Redesigning a minibinder against the phosphocarrier protein HPr

The binder covered a largely helical face of HPr from an unclassified Planctomycetota bacterium, where exposed hydrophobic side chains lay among charged ones. Every structure and outcome below was computed, and none was measured.

Target sequence: MEAKAVVQSAQGLHVRPARIVWENARRFDAEIRIRKGHRDFDVKSIFDIMELDAAKGTELTVRARGADAKKAVNVLVGLIGTDLDAVP

Starting binder, 78 residues: SLEEKIKMLIRRIAEIKKFLEDLKKDGKKELKEESSKKKRKRIKKIYIVLKKDEEEDLKENKKLLKEVEELFEEEENN

This is the structural model for those sequences.
């Protein structure tokens, strides 16, 4: 299961948005990866998400495999496409 | 309402504490499993950044909770 998302968080996927993405990803029974260019990152590693550090406007590919693959892709694409720094 | 703010702050403090516990556990695991010196150094740097930022956020939320609780008690006494 695969879909594209464009980062909308004002500060990119850094610290608070990274934590939110990570916390949601942990809930799914699926292997979940984000591709940025030629690099592939494990969304269940907060250290990978922080290293990814995608700026606002960056296009990412979310890929998942497993029982929750469709749910995982839909939720994470939605989070990446939300300005998480603007959410209370 | 002040009561709703108190509930929200208590929940946020608990979430930050849970994240710090998970961060410590996951950091130790990734460092044990990683053989690359360069990647281990990167993991340690990222851990320090996350820990410092979340600990500052925790302190700020605890301070705000105390201030809101004091305001709530003052309203009940009036």
């Amino acid at each position: 299961m695969e879909a594209k998302a464009v980062v909308q968080s004002a500060q990119g996927l850094h610290v608070r948005p990274a934590r939110i993405v990570w916390e949601n990803a942990r809930r799914f029974d699926a292997e979940i990866r984000i591709r940025k260019g030629h690099r592939d990152f494990d969304v269940k590693s907060i250290f990978d998400i922080m290293e990814l550090d995608a700026a606002k406007g960056t296009e990412l590919t979310v890929r998942a495999r497993g029982a929750d693959a469709k749910k995982a892709v839909n939720v994470l694409v939605g989070l990446i496409g939300t300005d998480l720094d603007a959410v209370p | 309402s002040l009561e709703e703010k108190i509930k929200m702050l208590i929940r946020r403090i608990a979430e930050i504490k849970k994240f710090l516990e998970d961060l410590k556990k996951d950091g130790k695991k990734e460092l044990k499993e990683e053989s690359s010196k360069k990647k281990r150094k990167r993991i340690k740097k990222i851990y320090i950044v996350l820990k410092k930022d979340e600990e500052e956020d925790l302190k700020e939320n605890k301070k705000l909770l105390k201030e809101v609780e004091e305001l709530f008690e003052e309203e009940e006494n009036n």

The binder presented two helices to the target. Each step applied several changes to the incumbent, the best design up to that point, which was initially the starting binder.

The first step made D22S, D26Y and Y47V, and the predicted hold on the target was far looser. Binder Asp22 and Asp26, on the first helix, had formed salt bridges with target Arg26, while Tyr47, on the second, had rested against target Phe47. The variant could not be placed reliably, but losing both charges and an aromatic ring was a plausible cause.

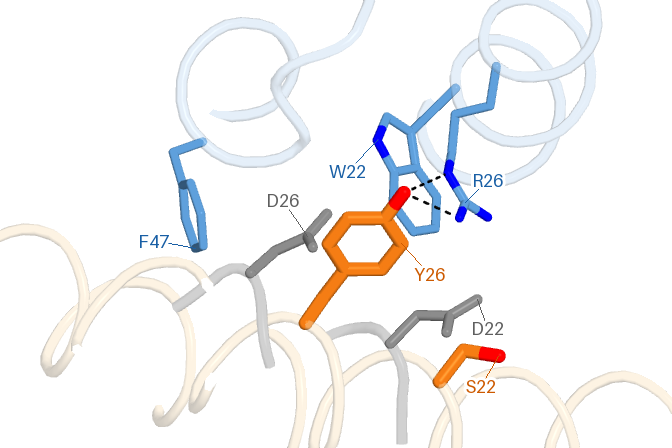
D26Y and D22S near target Trp22, Arg26 and Phe47, with old side chains gray, new ones orange and target residues blue. Only one of the repeated predictions is pictured each time, with dashes for its possible hydrogen bonds; the text goes by what most predictions agree on, which may be fewer bonds.

The binder bearing D26L, E30L and Y47H was predicted to engage far less tightly than the incumbent. Binder Glu30 had hydrogen-bonded to target Ser45 and lain against Phe47. Leucine could supply neither that bond nor the charge of Asp26, though no trustworthy complex emerged to show which mattered.

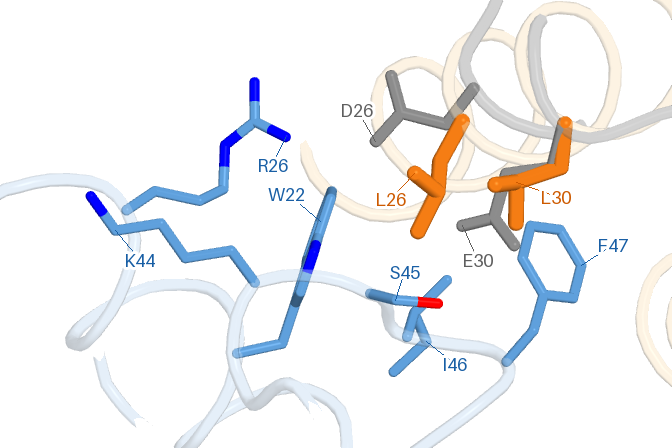
E30L and D26L, overlaid on the earlier pose, near target Arg26, Ser45 and Phe47.

Under F19M, Y47H and D53E, the modelled interaction was strongly disfavored. Binder Phe19 had leaned on target Arg19 and Trp22, and Asp53 on target Val15. The placement became uncertain, perhaps because flexible methionine and the smaller, more polar histidine replaced two broad rings.

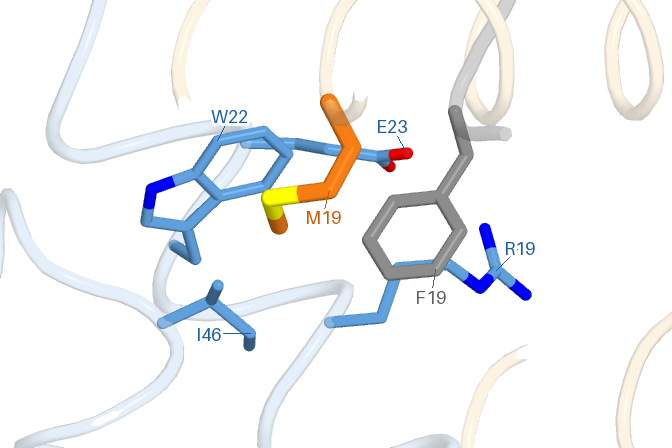
F19M, overlaid on the earlier pose, near target Arg19 and Trp22.

Computationally, the binder carrying K39R, I43V and Y47G bound much less favorably than the incumbent. Binder Lys39 had only grazed target Asp48, but Ile43 and Tyr47 both met target Phe47. Trimming one and removing the other's side chain probably uncovered that ring, although the geometry remained unresolved.

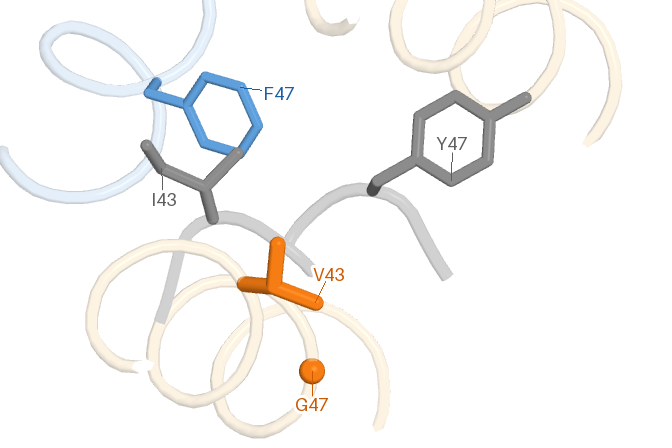
I43V and Y47G beside target Phe47.

With R12K, D26L and K39H, the predicted result was a large loss of binding. Binder Arg12 had sat near the like charges of target Arg16 and Arg19. Lysine kept that positive charge, while leucine removed a partner for target Arg26. No dependable pose was available to separate the effects.

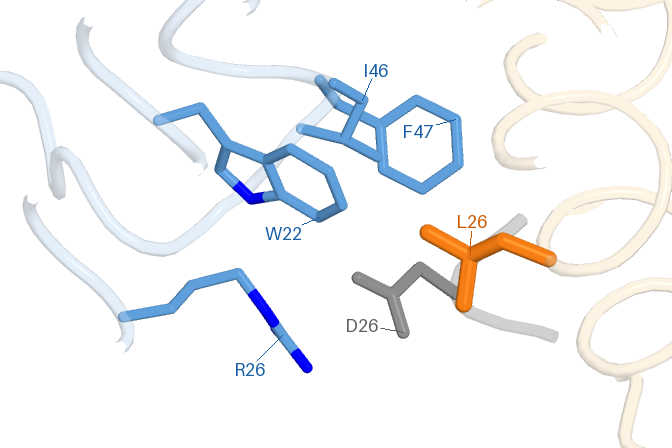
D26L near target Trp22, Arg26 and Phe47.

For the binder carrying F19Y, D22E and G27W, the computed association was disfavored relative to the incumbent. The first two changes were conservative, but tryptophan added considerable bulk where binder Gly27 had just brushed target Phe47. Crowding was possible, though the complex was too uncertain to confirm it.

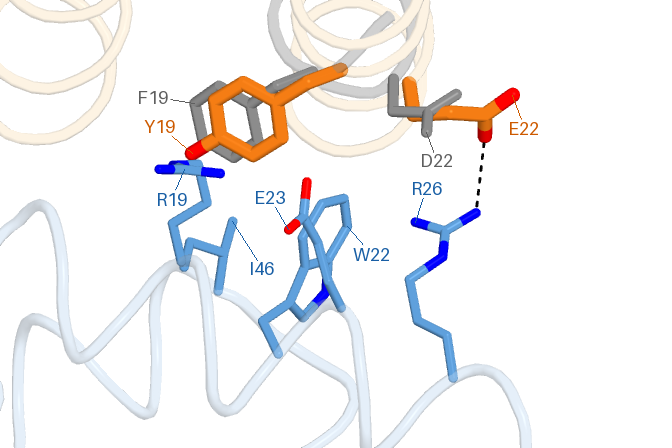
F19Y and D22E near target Arg19, Trp22 and Arg26.

The next step combined G27M, E30L and Y47V, and the modelled hold was much looser. All three binder positions bordered target Phe47, and no convincing arrangement was found. Hydrophobic side chains alone apparently could not make up for the tyrosine ring and the hydrogen bond to target Ser45.

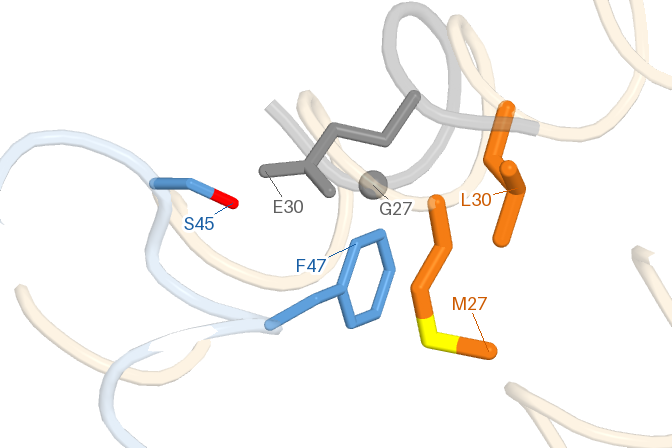
E30L and G27M near target Ser45 and Phe47.

The binder bearing L23I, I43Y and L50I was expected to engage less tightly than the incumbent. Its pose shifted. Binder residue 23 moved from target Phe47 to Ile46, and residue 50 kept target Met50 but lost Ile46. The new Tyr43 retained target Phe47 and hydrogen-bonded to Asp48, while binder Phe19 reached target Met50 and Asp26 reached Trp22. These gains seemingly did not offset the rearrangement, which also brought binder Asp22 near the like charge of target Glu23.

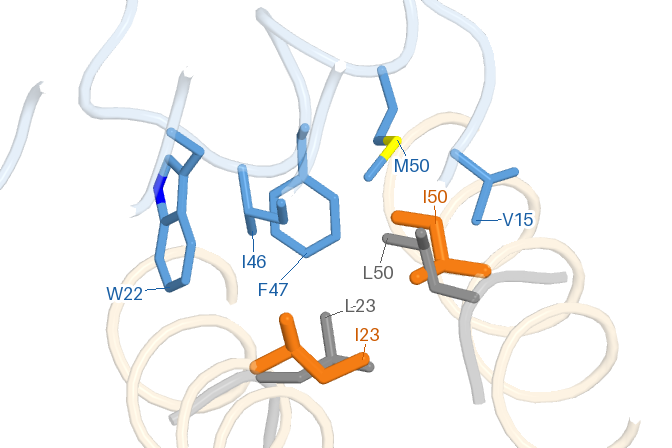
L50I and L23I near target Ile46, Phe47 and Met50.

Under R12E, F19I and D22P, the predicted interaction was heavily disfavored. Glutamate should have suited target Arg16 and Arg19, but the binder also lost its ring against target Trp22 and a salt bridge to Arg26. Proline may have distorted the first helix as well. Without a credible pose, no single change could be blamed.

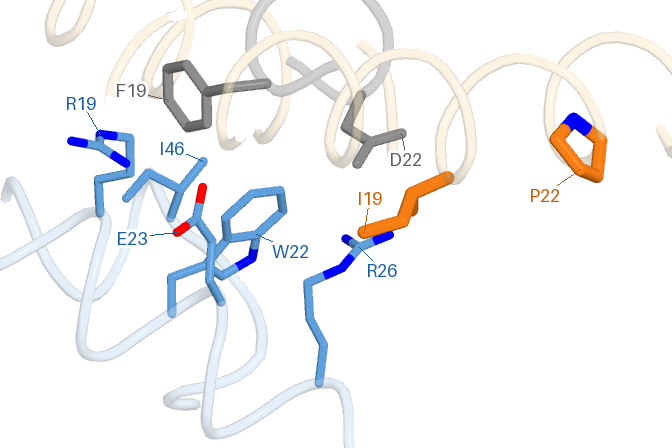
F19I and D22P, overlaid on the earlier pose, near target Arg19, Trp22 and Arg26.

In the calculation, the binder carrying F19Y, L23P and D26L bound far less favorably than the incumbent. Proline replaced binder Leu23, a neighbor of target Phe47, and probably disrupted the helix, while Leu26 could not pair with target Arg26. The placement was again unreliable.

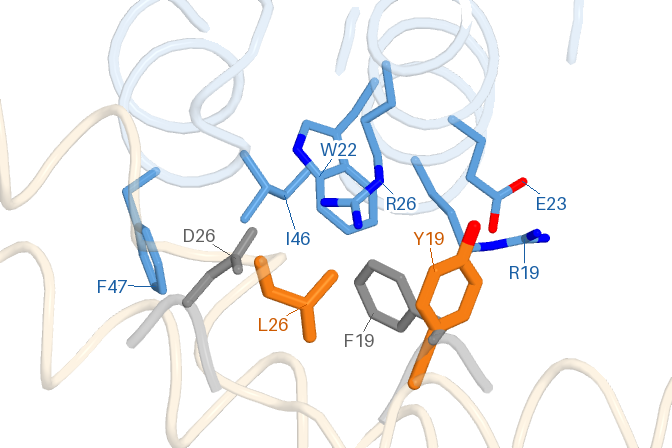
F19Y and D26L, overlaid on the earlier pose, near target Arg19, Trp22 and Arg26.

Taking on E30Q, K39N and R42Y brought a large predicted loss of binding. Binder Arg42 had formed a salt bridge with target Glu51, which tyrosine could not replace. Glutamine might still have hydrogen-bonded to target Ser45, but the model gave no firm position for the binder.

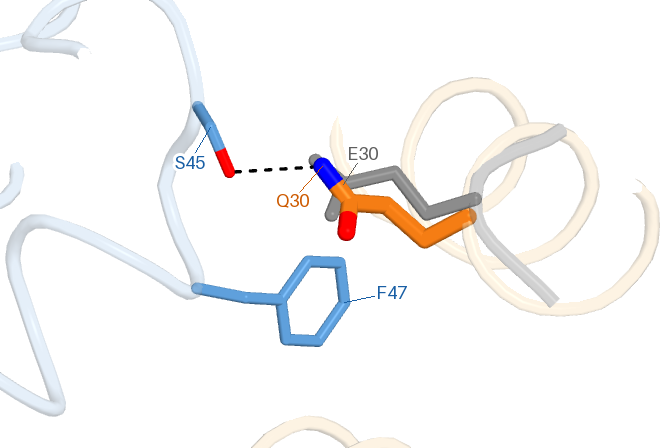
E30Q beside target Ser45 and Phe47.

For the binder carrying L23M, G27S and L50N, the modelled association fell well below the incumbent's. Binder residues 23 and 27 had faced target Phe47, and Leu50 had nestled against target Ile46 and Met50. Polar asparagine seemed ill suited to that greasy patch, though the pose was indeterminate.

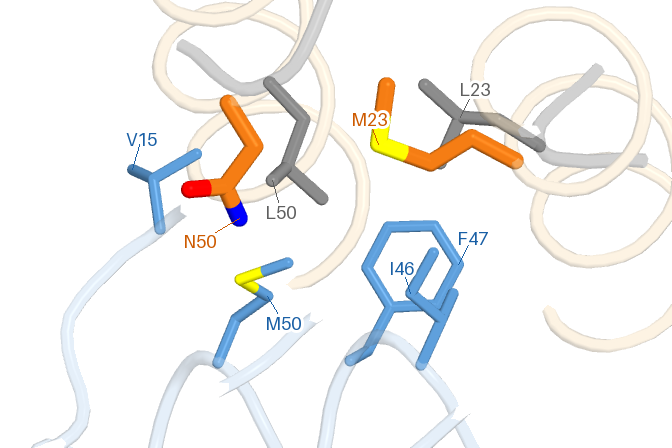
L50N and L23M near target Ile46, Phe47 and Met50.

The following step made M8W, L9Y and R12E, and the predicted hold was far tighter. Binder Met8 had made no lasting contact, whereas Trp8 reached the target loop at Val87 and Pro88. Glu12 exchanged the repulsion from target Arg16 and Arg19 for salt bridges, and Tyr9, like the leucine before it, made no steady contact. Further along, binder Glu15 paired with target Arg19, and Lys18 and Phe19 both met target Glu23, although Leu23 left target Phe47.

Matched charge and added hydrophobic contact probably both helped, but neither was tested alone. The earlier loss with R12E may therefore have come from the changes accompanying it. This variant became the incumbent.

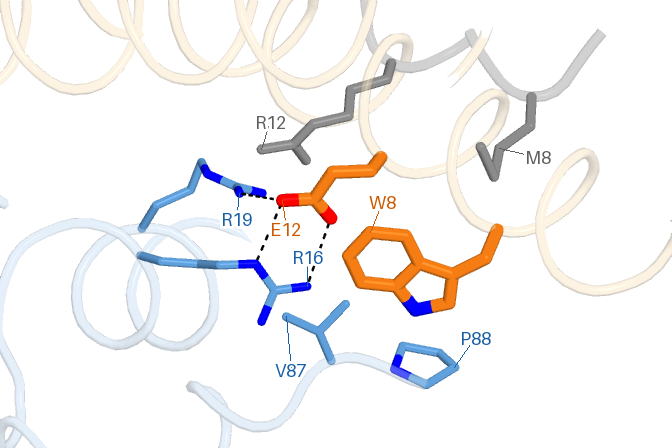
R12E and M8W near target Arg16, Arg19, Val87 and Pro88.

The binder bearing K5P, G27K and E54D was predicted to engage much less tightly than the new incumbent. Binder Lys27 and Leu23 gained contact with target Phe47, and Asp54 kept the salt bridge to target Arg19 while losing close packing with it and Val15. Binder residue 5 lost its slight touch on target Pro88, Trp8 left that loop, and Glu12 parted from target Arg16. Proline had plausibly unsettled the start of the first helix.

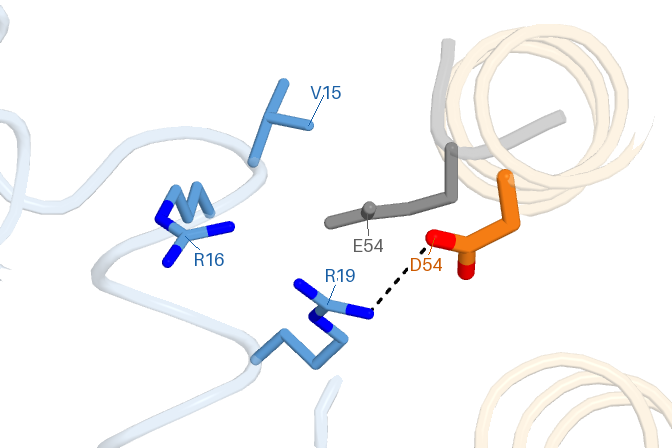
E54D near target Val15, Arg16 and Arg19.

Under D26A, E54S and E74I, the modelled interaction was favored. Binder Ala26 gave up the salt bridge to target Arg26 and settled against Trp22. Ser54 lost the bridge to target Arg19 and only skimmed Val15, while residue 74 stayed clear of the target. Binder Glu30 also packed less closely with target Ser45.

The contacts did not fully explain the gain. Both arginines had other acidic partners, and alanine favors helices. Since tyrosine and leucine at binder position 26 had appeared only in poorer designs, small size may have mattered more there than charge. All three changes were carried forward.

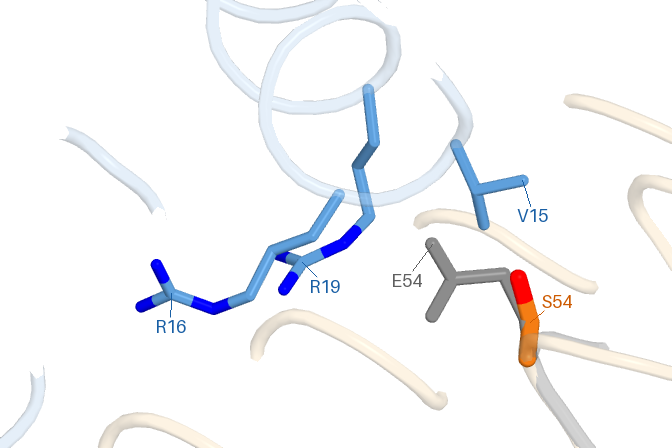
E54S near target Val15, Arg16 and Arg19.

Computationally, the binder carrying E4A, R42K and D53G bound comparably to the incumbent. Binder residue 4 made no regular contact either way, Lys42 preserved the salt bridge to target Glu51, and Gly53 retained only a faint contact with target Val15. Binder Lys18 and Phe19 lost target Glu23, and Glu30 lost its hydrogen bond to Ser45, at no evident net cost. The incumbent stayed.

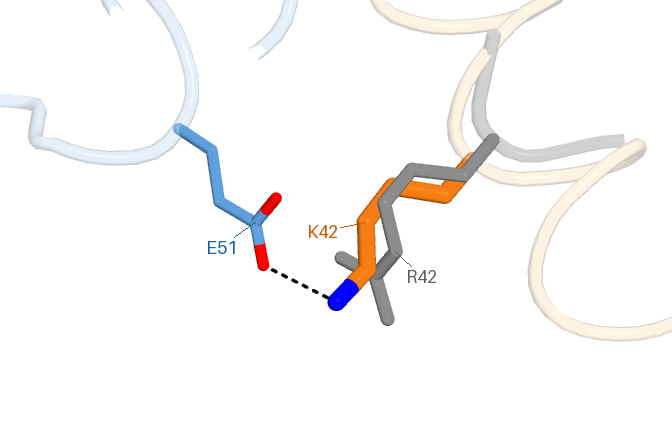
R42K beside target Glu51.

The best design thus carried M8W, L9Y, R12E, D26A, E54S and E74I. It had a confidently modelled interface and was predicted to bind far better than the start.

Final binder: SLEEKIKWYIREIAEIKKFLEDLKKAGKKELKEESSKKKRKRIKKIYIVLKKDSEEDLKENKKLLKEVEELFEIEENN

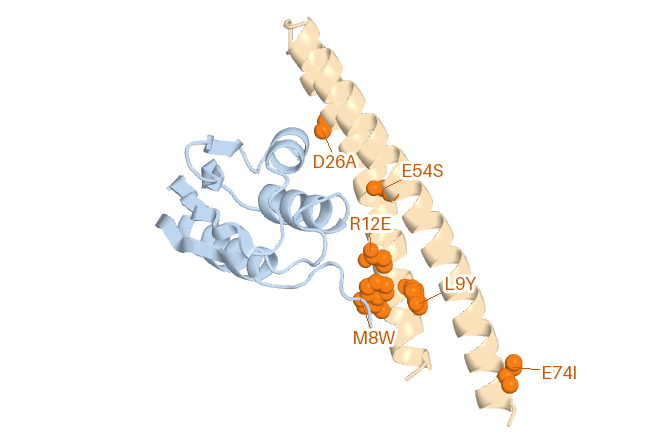
The final complex, with the target pale blue, the binder pale orange and side chains that differ from the start as orange spheres.

For this target, the predictions favored a hydrophobic center flanked by matched charges. Binder Leu23, Ile43, Ile46, Tyr47 and Leu50 covered the patch formed by target Ile46, Phe47 and Met50, with binder Glu30 beside it at target Ser45. Every variant that replaced Tyr47 or Phe19 fared worse, though always with other changes present. Binder Phe19 and a small Ala26 suited target Trp22, and a large aromatic at binder position 8 reached target Val87 and Pro88.

Around that center, the models favored acids at binder positions 12 and 15 for target Arg16 and Arg19, and at 22 for target Arg26. They paired binder Lys18 with target Glu23 and accepted arginine or lysine at binder position 42 for target Glu51, while acids at 26, 53 and 54 appeared dispensable. The predictions argued against proline in the first helix, positive charge facing target Arg16 and Arg19, and shrinking the side chains over the hydrophobic patch or making them polar.